The surface that the binder covers on this Nocardia cold-shock protein is a patch of β-strands rich in aromatic side chains, bordered by polar and charged loops. The binder is an antibody Fv with a heavy and a light chain.

Target sequence: MPATAGEWRHGTVAWFNTEKGFGYLEPDDRTSPVFVDFRAIDTRGYKTLRPGQAVVFTTTITDRGPEAATVRPYPRPGTSGR

Starting design: VH: QVQLQESGPGLVKPSETLSLTCTVSGFSDDFYSDHWVRQAPGKGLEWLGVIYPGGVTRYNTPFTSRLTISVDTSKNQFSLKLSSVTAADTAVYYCARGDPTTIYHWGQGTLVTVSS VL: EIVLTQSPDFQSVTPKEKVTITCRASQSVESYLHWYQQKPDQSPKLLIKHASTLESGIPSRFSGSGSGTDFTLTINSLEAEDAATYYCQQSYRYPYTFGQGTKLEIK

Computed backbone of the complex, before any changes:
């Protein structure tokens, strides 16, 4: 089964602390930043993110606000060749 | 306990740059957001902007061309520069710290008067 | 940007009474609505976060409710020290915005 039922959202990585394994995502719709823990990073290699990196993610709601359930790198369409 | 204190000149001439520093002391998480909020005399609160760890900023729309928020982690400080000030920028300026969605701690505020 | 409209602007109240202050958002802010108290000549203080969560150290006579666009701050059995201006604030979408404030005075 896929992760939680949340809709996939576009955003960018605002910052990420690779030593502590957490950071924030900035949604493209300019809603509040979304906390991301390295365990939510759905990649095949080392679980890290870079500031400015384009991503897609799902959100879960916690008592501290929104947190990412799953995050994937997602190059935006049309950036190549422009 | 986290404490915040604003510092800077209380009087600034029109057209010049208002510059304030907020010094943070006490224990805090690595996971915070630092804000500037102002209050004109007798008026309500106006959010100016925020800076996050890593240096990402967001500014309130009227201020995007005049406002700079920056951080100096080695000194536990963050700062505000507001260029091209007018009398309309006269206010009490508060620095504040929170998490991405909530402001928990406020400084005591400092009055800045813009006058010739 | 999201406009927050508080009601009433001003209220003079007797100690021990129940006070209700409302905040209406121009569009949904979900539960990202917070309440602050500002006593005369003081900085704001967080009372309620995320619509209904009481901040540590705040007396239990304060409570918050609502979601979406309509929110309420309630003070059960008002005390003299509650004389202050109360602000709602949304953190759902940039720019963050405050309501215009509600001033409570004690008779």
């Amino acid at each position: 089964m896929p992760a939680t039922a949340g809709e996939w959202r576009h955003g960018t990585v605002a910052w990420f602390n690779t030593e502590k394994g957490f950071g924030y995502l900035e949604p493209d719709d300019r809603t509040s930043p979304v906390f991301v823990d390295f365990r939510a990073i759905d990649t095949r290699g080392y679980k890290t993110l870079r500031p400015g990196q384009a991503v897609v993610f799902t959100t879960t709601i916690t008592d501290r606000g929104p947190e990412a359930a799953t995050v994937r790198p997602y190059p935006r369409p049309g950036t190549s060749g422009r | 306990q986290v404490q915040l204190q604003e510092s800077g000149p209380g009087l600034v001439k029109p057209s010049e740059t208002l510059s304030l520093t907020c010094t943070v002391s006490g224990f805090s998480d690595d996971f915070y957001s630092d804000h500037w909020v102002r209050q004109a005399p007798g008026k309500g609160l106006e959010w100016l902007g925020v800076i996050y760890p890593g240096g990402v900023t967001r500014y309130n729309t009227p201020f995007t061309s005049r406002l700079t928020i920056s951080v100096d982690t080695s000194k536990n400080q963050f700062s505000l520069k507001l260029s091209s000030v007018t009398a309309a920028d006269t206010a009490v300026y508060y620095c504040a710290r929170g998490d991405p969605t909530t402001i928990y701690h406020w400084g005591q505020g400092t009055l800045v008067t813009v006058s010739s | 940007e999201i406009v927050l409209t508080q009601s009433p602007d001003f209220q003079s109240v007797t100690p021990k009474e129940k006070v209700t202050i409302t905040c209406r958002a121009s569009q949904s802010v979900e539960s990202y609505l917070h309440w602050y108290q500002q006593k005369p000549d003081q900085s704001p203080k967080l009372l309620i976060k995320h619509a209904s969560t009481l901040e540590s150290g705040i007396p239990s006579r304060f409570s918050g409710s609502g979601s979406g666009t309509d929110f309420t701050l309630t003070i059960n059995s008002l005390e003299a020290e509650d004389a202050a201006t109360y602000y709602c604030q949304q953190s759902y979408r940039y720019p963050y915005t405050f309501g215009q404030g509600t001033k409570l005075e004690i008779k």

Binder residues are marked heavy or light and numbered sequentially along each chain; unmarked residues belong to the target. Initially, the heavy chain lies over W15, F22, Y24 and F35, while light CDR-L3 follows the loop from D29 to P33. All structures and outcomes described here come from computation rather than experiment. Each mutant is built on, and compared with, the best design so far, called the incumbent.

In this binder, light H50→K is predicted to reduce binding. The histidine, in CDR-L2, only grazes D63, R64 and G65. The mutant cannot be placed reliably on the target, so repulsion between the lysine and R64 is only a possible cause.

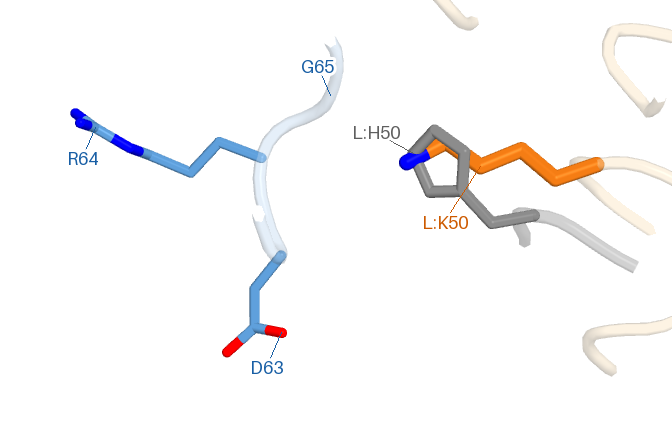
Light H50→K near D63, R64 and G65, with the old side chain gray, the new one orange and target residues blue. Here and below, any dashes link polar atoms that lie close in one sampled model; the discussion ignores those that don't recur across predictions.

The modelled interaction between the target and the heavy G54→A mutant suffers. This CDR-H2 glycine brushes W15, and no dependable arrangement emerges with alanine. The loop may lack room for a side chain, or need a backbone conformation that glycine adopts most easily.

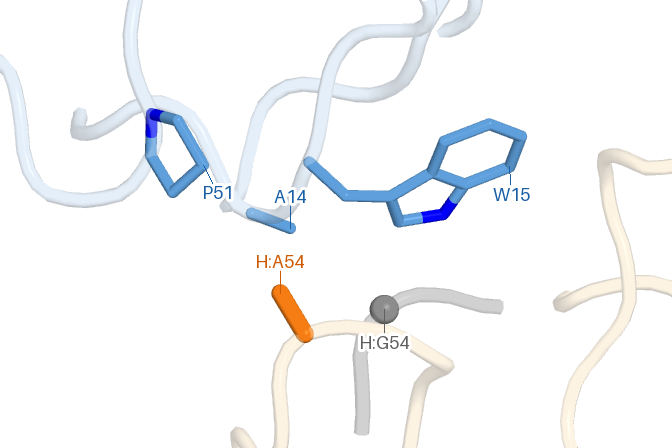
Heavy G54→A beside A14, W15 and P51.

What heavy P53→H, heavy T101→F and light R93→W do to predicted binding is weaken it greatly. In the incumbent, the proline rests against W15 and hydrogen-bonds to it through the backbone, the threonine skims S32, R64 and P66, and the arginine bonds to the backbone of D29. The new rings may crowd the interface, but the mutant's placement is uncertain and no single mutation can be blamed.

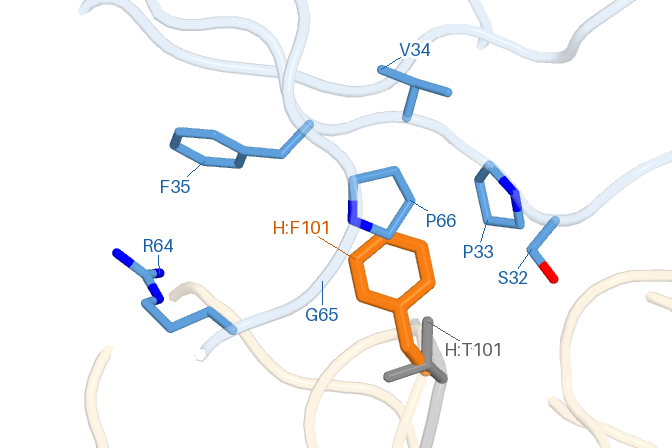
Heavy T101→F among S32, P33, F35, R64 and P66.

Carrying heavy T101→V, the binder is expected to hold the target more strongly than the incumbent does. Valine replaces a hydroxyl with a methyl group in CDR-H3 and settles against P33, whose nonpolar ring plausibly suits it. Elsewhere, heavy F31 trades Y24 and F35 for N17 and K20, and heavy D30 loses its salt bridge to K20. The mutation is carried forward.

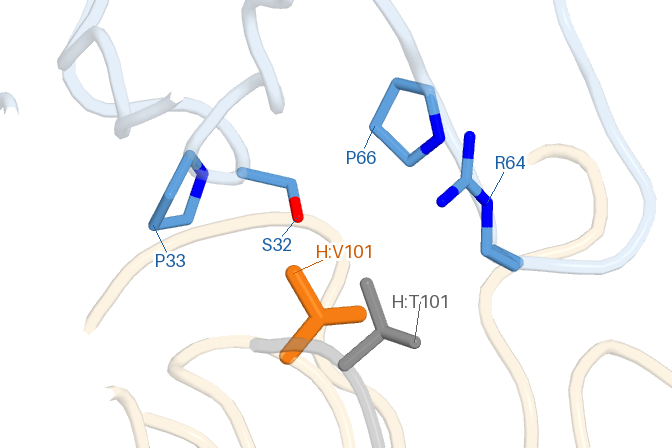
Heavy T101→V with S32, P33, R64 and P66.

For the mutant combining heavy R58→S, heavy P100→Y and light Y94→N, the computed strength of binding shrinks sharply. Serine gives up the salt bridge to E26, asparagine loses hydrogen bonds to E26 and the R30 backbone, and the new tyrosine meets F35 instead of Y24 and P33. The binder shifts, perhaps through lost polar anchors and added bulk together.

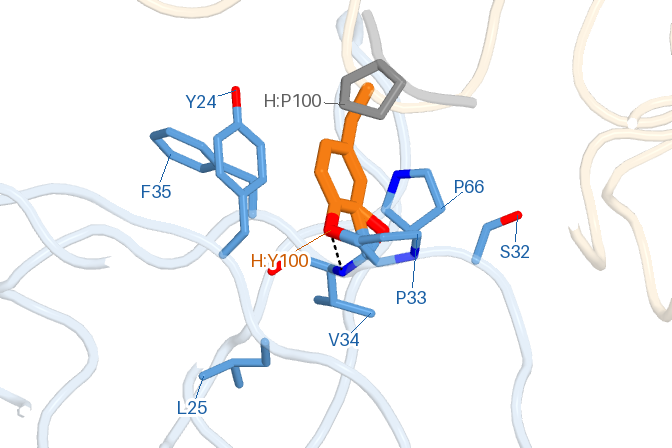
Heavy P100→Y near Y24, P33 and F35, with the old binder laid onto the new pose.

Together, heavy Y52→L, light Y32→N and light Y94→H do not appreciably alter predicted binding. Leucine keeps Y24 but loses A14, W15 and E26; asparagine keeps P66; histidine forfeits the bonds to E26 and R30. Gains elsewhere may compensate, including a restored salt bridge from heavy D30 to K20 and a backbone hydrogen bond from heavy P53 to Y24. The incumbent stays.

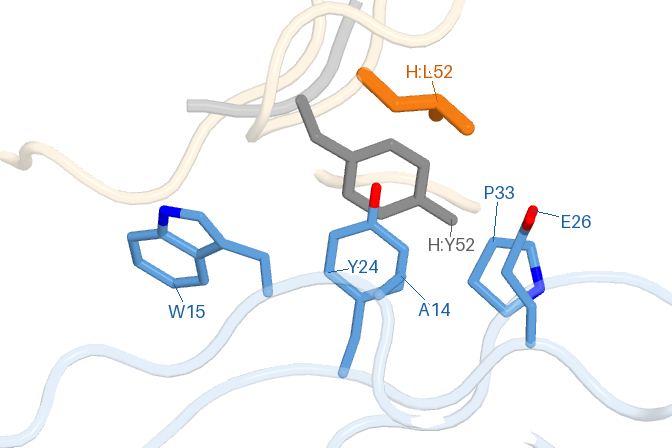
Heavy Y52→L amid A14, W15, Y24, E26 and P33.

The computed interaction between the target and the light Y92→D mutant suffers badly. The tyrosine lies against T31 while its backbone pairs with that of S32. Aspartate yields no trustworthy model of the complex; a short, charged side chain is probably a poor substitute for a ring covering T31.

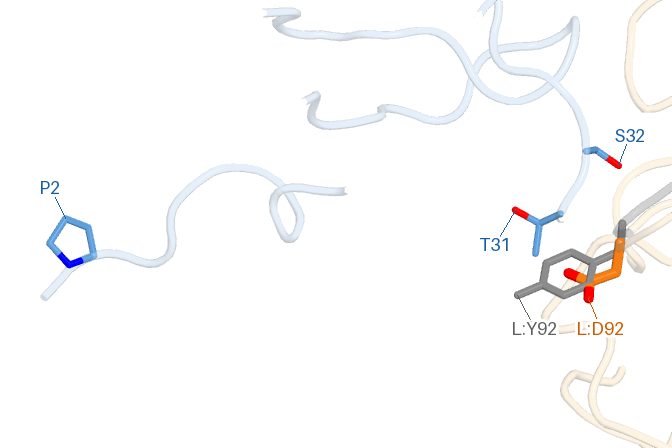
Light Y92→D near P2, T31 and S32.

The expected effect of heavy F31→H, heavy R58→Q and light Y94→A is to weaken binding. Histidine keeps F22 but leaves W15, N17 and K20 for F35 and R64 as the binder moves. Glutamine loses the E26 salt bridge, and alanine makes no lasting contact. Loosening the hold on E26 and R30 may contribute, although the effects cannot be separated.

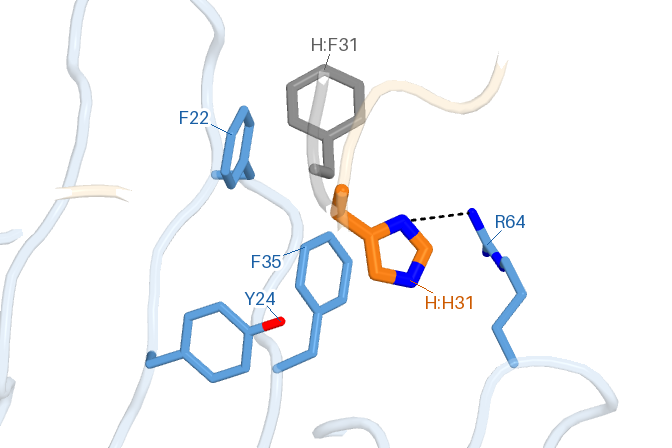
Heavy F31→H near F22, Y24, F35 and R64, with the old binder superimposed on the new pose.

With heavy F31→I, the binder forms a modelled interaction stronger than the incumbent's. Isoleucine in CDR-H1 retains W15, K20 and F22 while releasing N17, and heavy D29 gains a salt bridge to K20. The smaller hydrophobic side chain may let the loop sit more comfortably against the aromatic patch. This mutant becomes the incumbent.

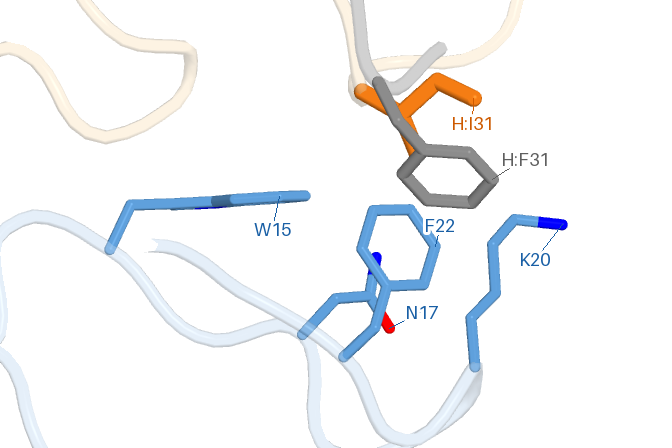
Heavy F31→I with W15, N17, K20 and F22.

For the light Y96→W mutant, predicted binding strength falls steeply. Where tyrosine scarcely reaches P33, tryptophan gains a hydrogen bond to S32, but the binder is displaced and heavy I31 loses W15 and K20. The larger ring seems to make its local bond at the expense of packing elsewhere.

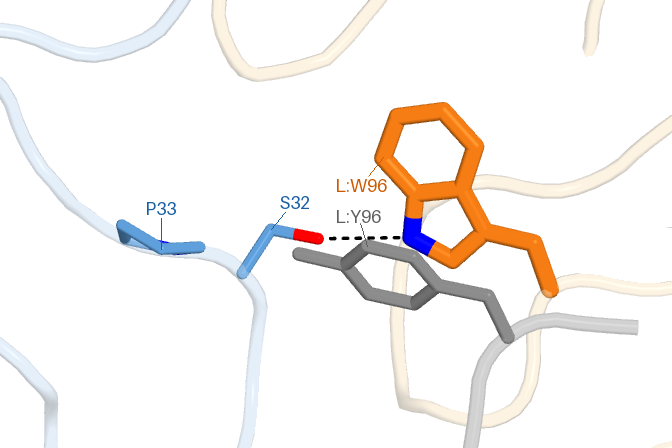
Light Y96→W beside S32 and P33.

In this binder, heavy P53→V, heavy P100→L and light Y32→L boost predicted binding. Valine keeps W15 and adds a backbone hydrogen bond to Y24. Heavy L100 retains Y24 and P33 and extends to F35, while light L32 keeps P66 but leaves S32. Heavy D30 also takes over the K20 salt bridge from heavy D29. Fuller coverage of the aromatic strands is a likely explanation, but credit belongs to the set, and all three are carried forward.

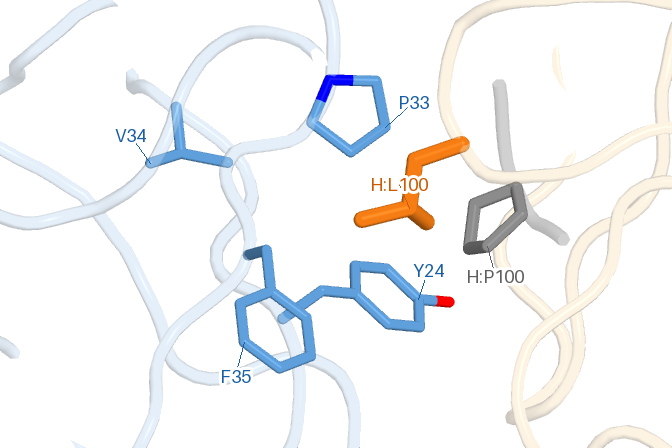
Heavy P100→L with Y24, P33, V34 and F35.

The modelled interaction between the target and the light Y92→H mutant is essentially unaffected. Histidine preserves both the contact with T31 and the backbone pairing with S32. Set beside the aspartate result, this suggests that another ring can do the tyrosine's work. The incumbent is retained.

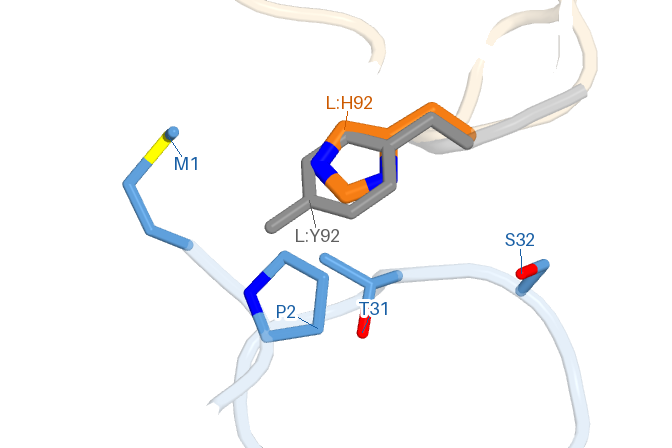
Light Y92→H near M1, P2, T31 and S32.

What heavy Y52→F does to computed binding is leave it much as it is. Both rings lie against Y24 and P33, so the hydroxyl appears dispensable in this incumbent, which keeps its tyrosine.

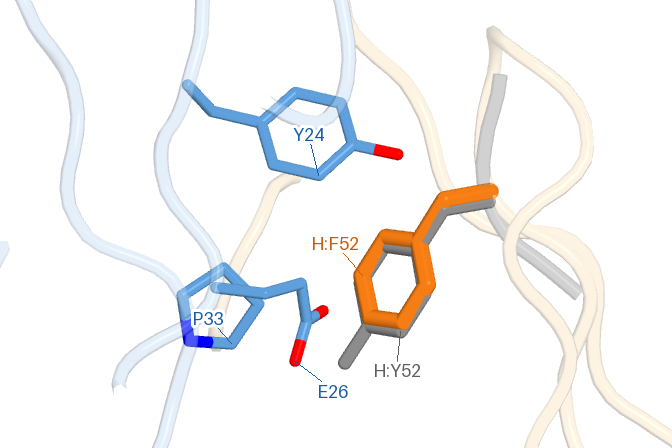
Heavy Y52→F beside Y24, E26 and P33.

Carrying heavy G54→F, the binder forms a predicted interaction far weaker than the incumbent's. Phenylalanine presses against A14, W15, Y24 and P33, where glycine makes only glancing contact, yet heavy I31 loses W15 and heavy D30 no longer nestles against K20 and F22. As with alanine, a side chain here seems to disturb the surrounding fit.

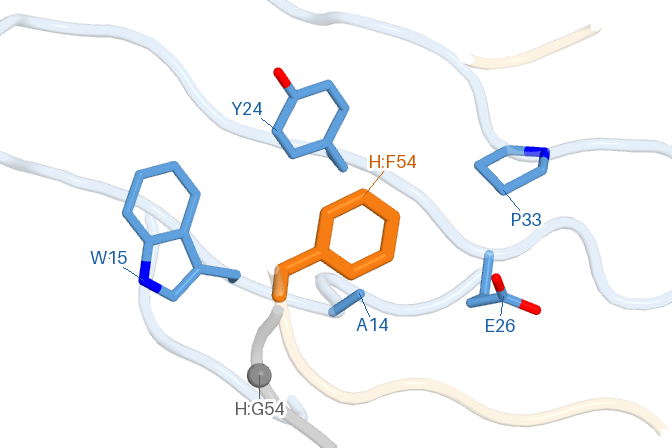
Heavy G54→F among A14, W15, Y24, E26 and P33.

For the light S91→T mutant, the expected strength of binding persists. The hydrogen bond to S32 comes from the binder's backbone, which presumably explains why it survives the added methyl group. Light Y96 gains contact with S32, but the mutation is not kept.

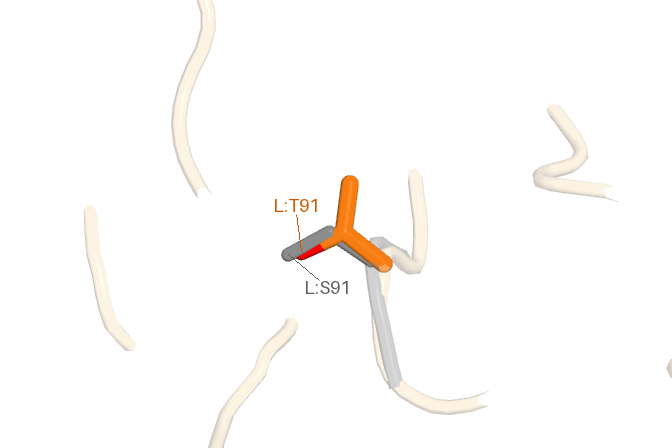
Light S91→T, with no target residue close enough to be drawn.

In this binder, heavy R58→K does not noticeably alter modelled binding. Lysine maintains the salt bridge to E26 and avoids arginine's close approach to the similarly charged R30. That relief may be offset by lost packing against R30 and by heavy V56 and light Y94 losing E26. The incumbent stands.

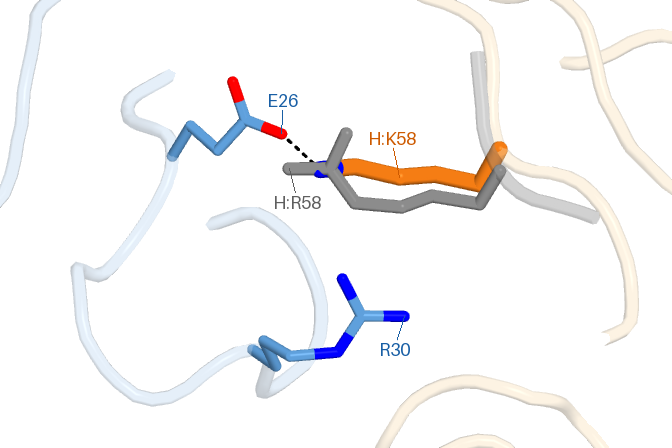
Heavy R58→K with E26 and R30.

The predicted interaction between the target and the mutant bearing heavy I31→P, heavy Y52→R and light Y94→F suffers. Proline trades G23 for Y24, arginine adds a salt bridge to E26, and phenylalanine loses the hydrogen bond to E26 while keeping the backbone pairing with R30. Most contacts survive, so they do not clearly explain the decline.

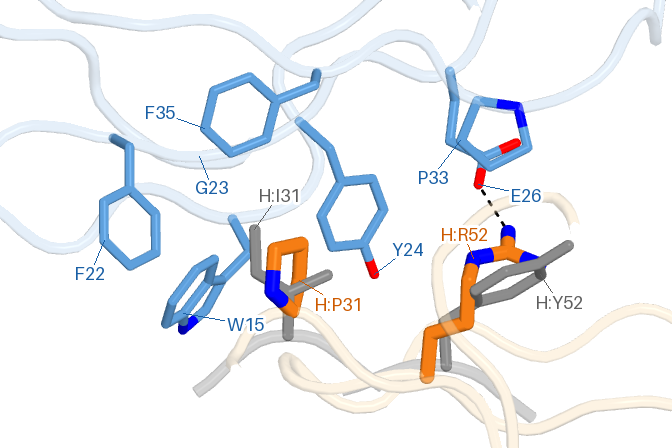
Heavy I31→P and heavy Y52→R near W15, F22, Y24, E26, P33 and F35.

The best design overall carries heavy F31→I, heavy P53→V, heavy P100→L, heavy T101→V and light Y32→L, and is predicted to bind far better than the starting design.

Final design: VH: QVQLQESGPGLVKPSETLSLTCTVSGFSDDIYSDHWVRQAPGKGLEWLGVIYVGGVTRYNTPFTSRLTISVDTSKNQFSLKLSSVTAADTAVYYCARGDLVTIYHWGQGTLVTVSS VL: EIVLTQSPDFQSVTPKEKVTITCRASQSVESLLHWYQQKPDQSPKLLIKHASTLESGIPSRFSGSGSGTDFTLTINSLEAEDAATYYCQQSYRYPYTFGQGTKLEIK

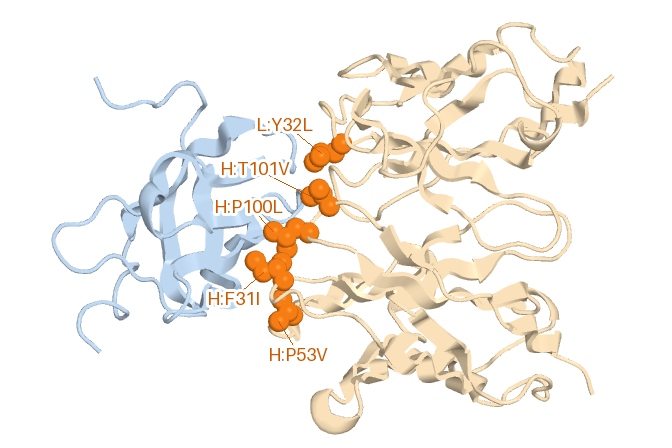
The whole final complex, with the target pale blue, the binder pale orange and side chains that differ from the start as orange spheres.

Against this target, the predictions favor medium-sized aliphatic side chains over the exposed aromatics and prolines. Heavy I31 covers W15, F22 and F35, heavy V53 meets W15, heavy L100 spans Y24, P33 and F35, and heavy V101 and light L32 end up against P66. Of these, only heavy I31 and heavy V101 are supported by single mutations. At heavy position 52, either tyrosine or phenylalanine serves against Y24 and P33.

Around this core, the favored models pair heavy D30 with K20 and place a positive charge, arginine or lysine, at heavy position 58 opposite E26. CDR-L3 holds the target loop largely through backbone hydrogen bonds, accepting serine or threonine at light position 91 and tyrosine or histidine at light position 92. Light Y94 links E26 and R30, though it is never tested alone.

The predictions argue against replacing heavy G54, and against lysine at light position 50, aspartate at light position 92 and tryptophan at light position 96. They favor modest hydrophobic adjustments that preserve neighboring contacts over large new rings that gain local contacts while pulling CDR-H1 away from W15.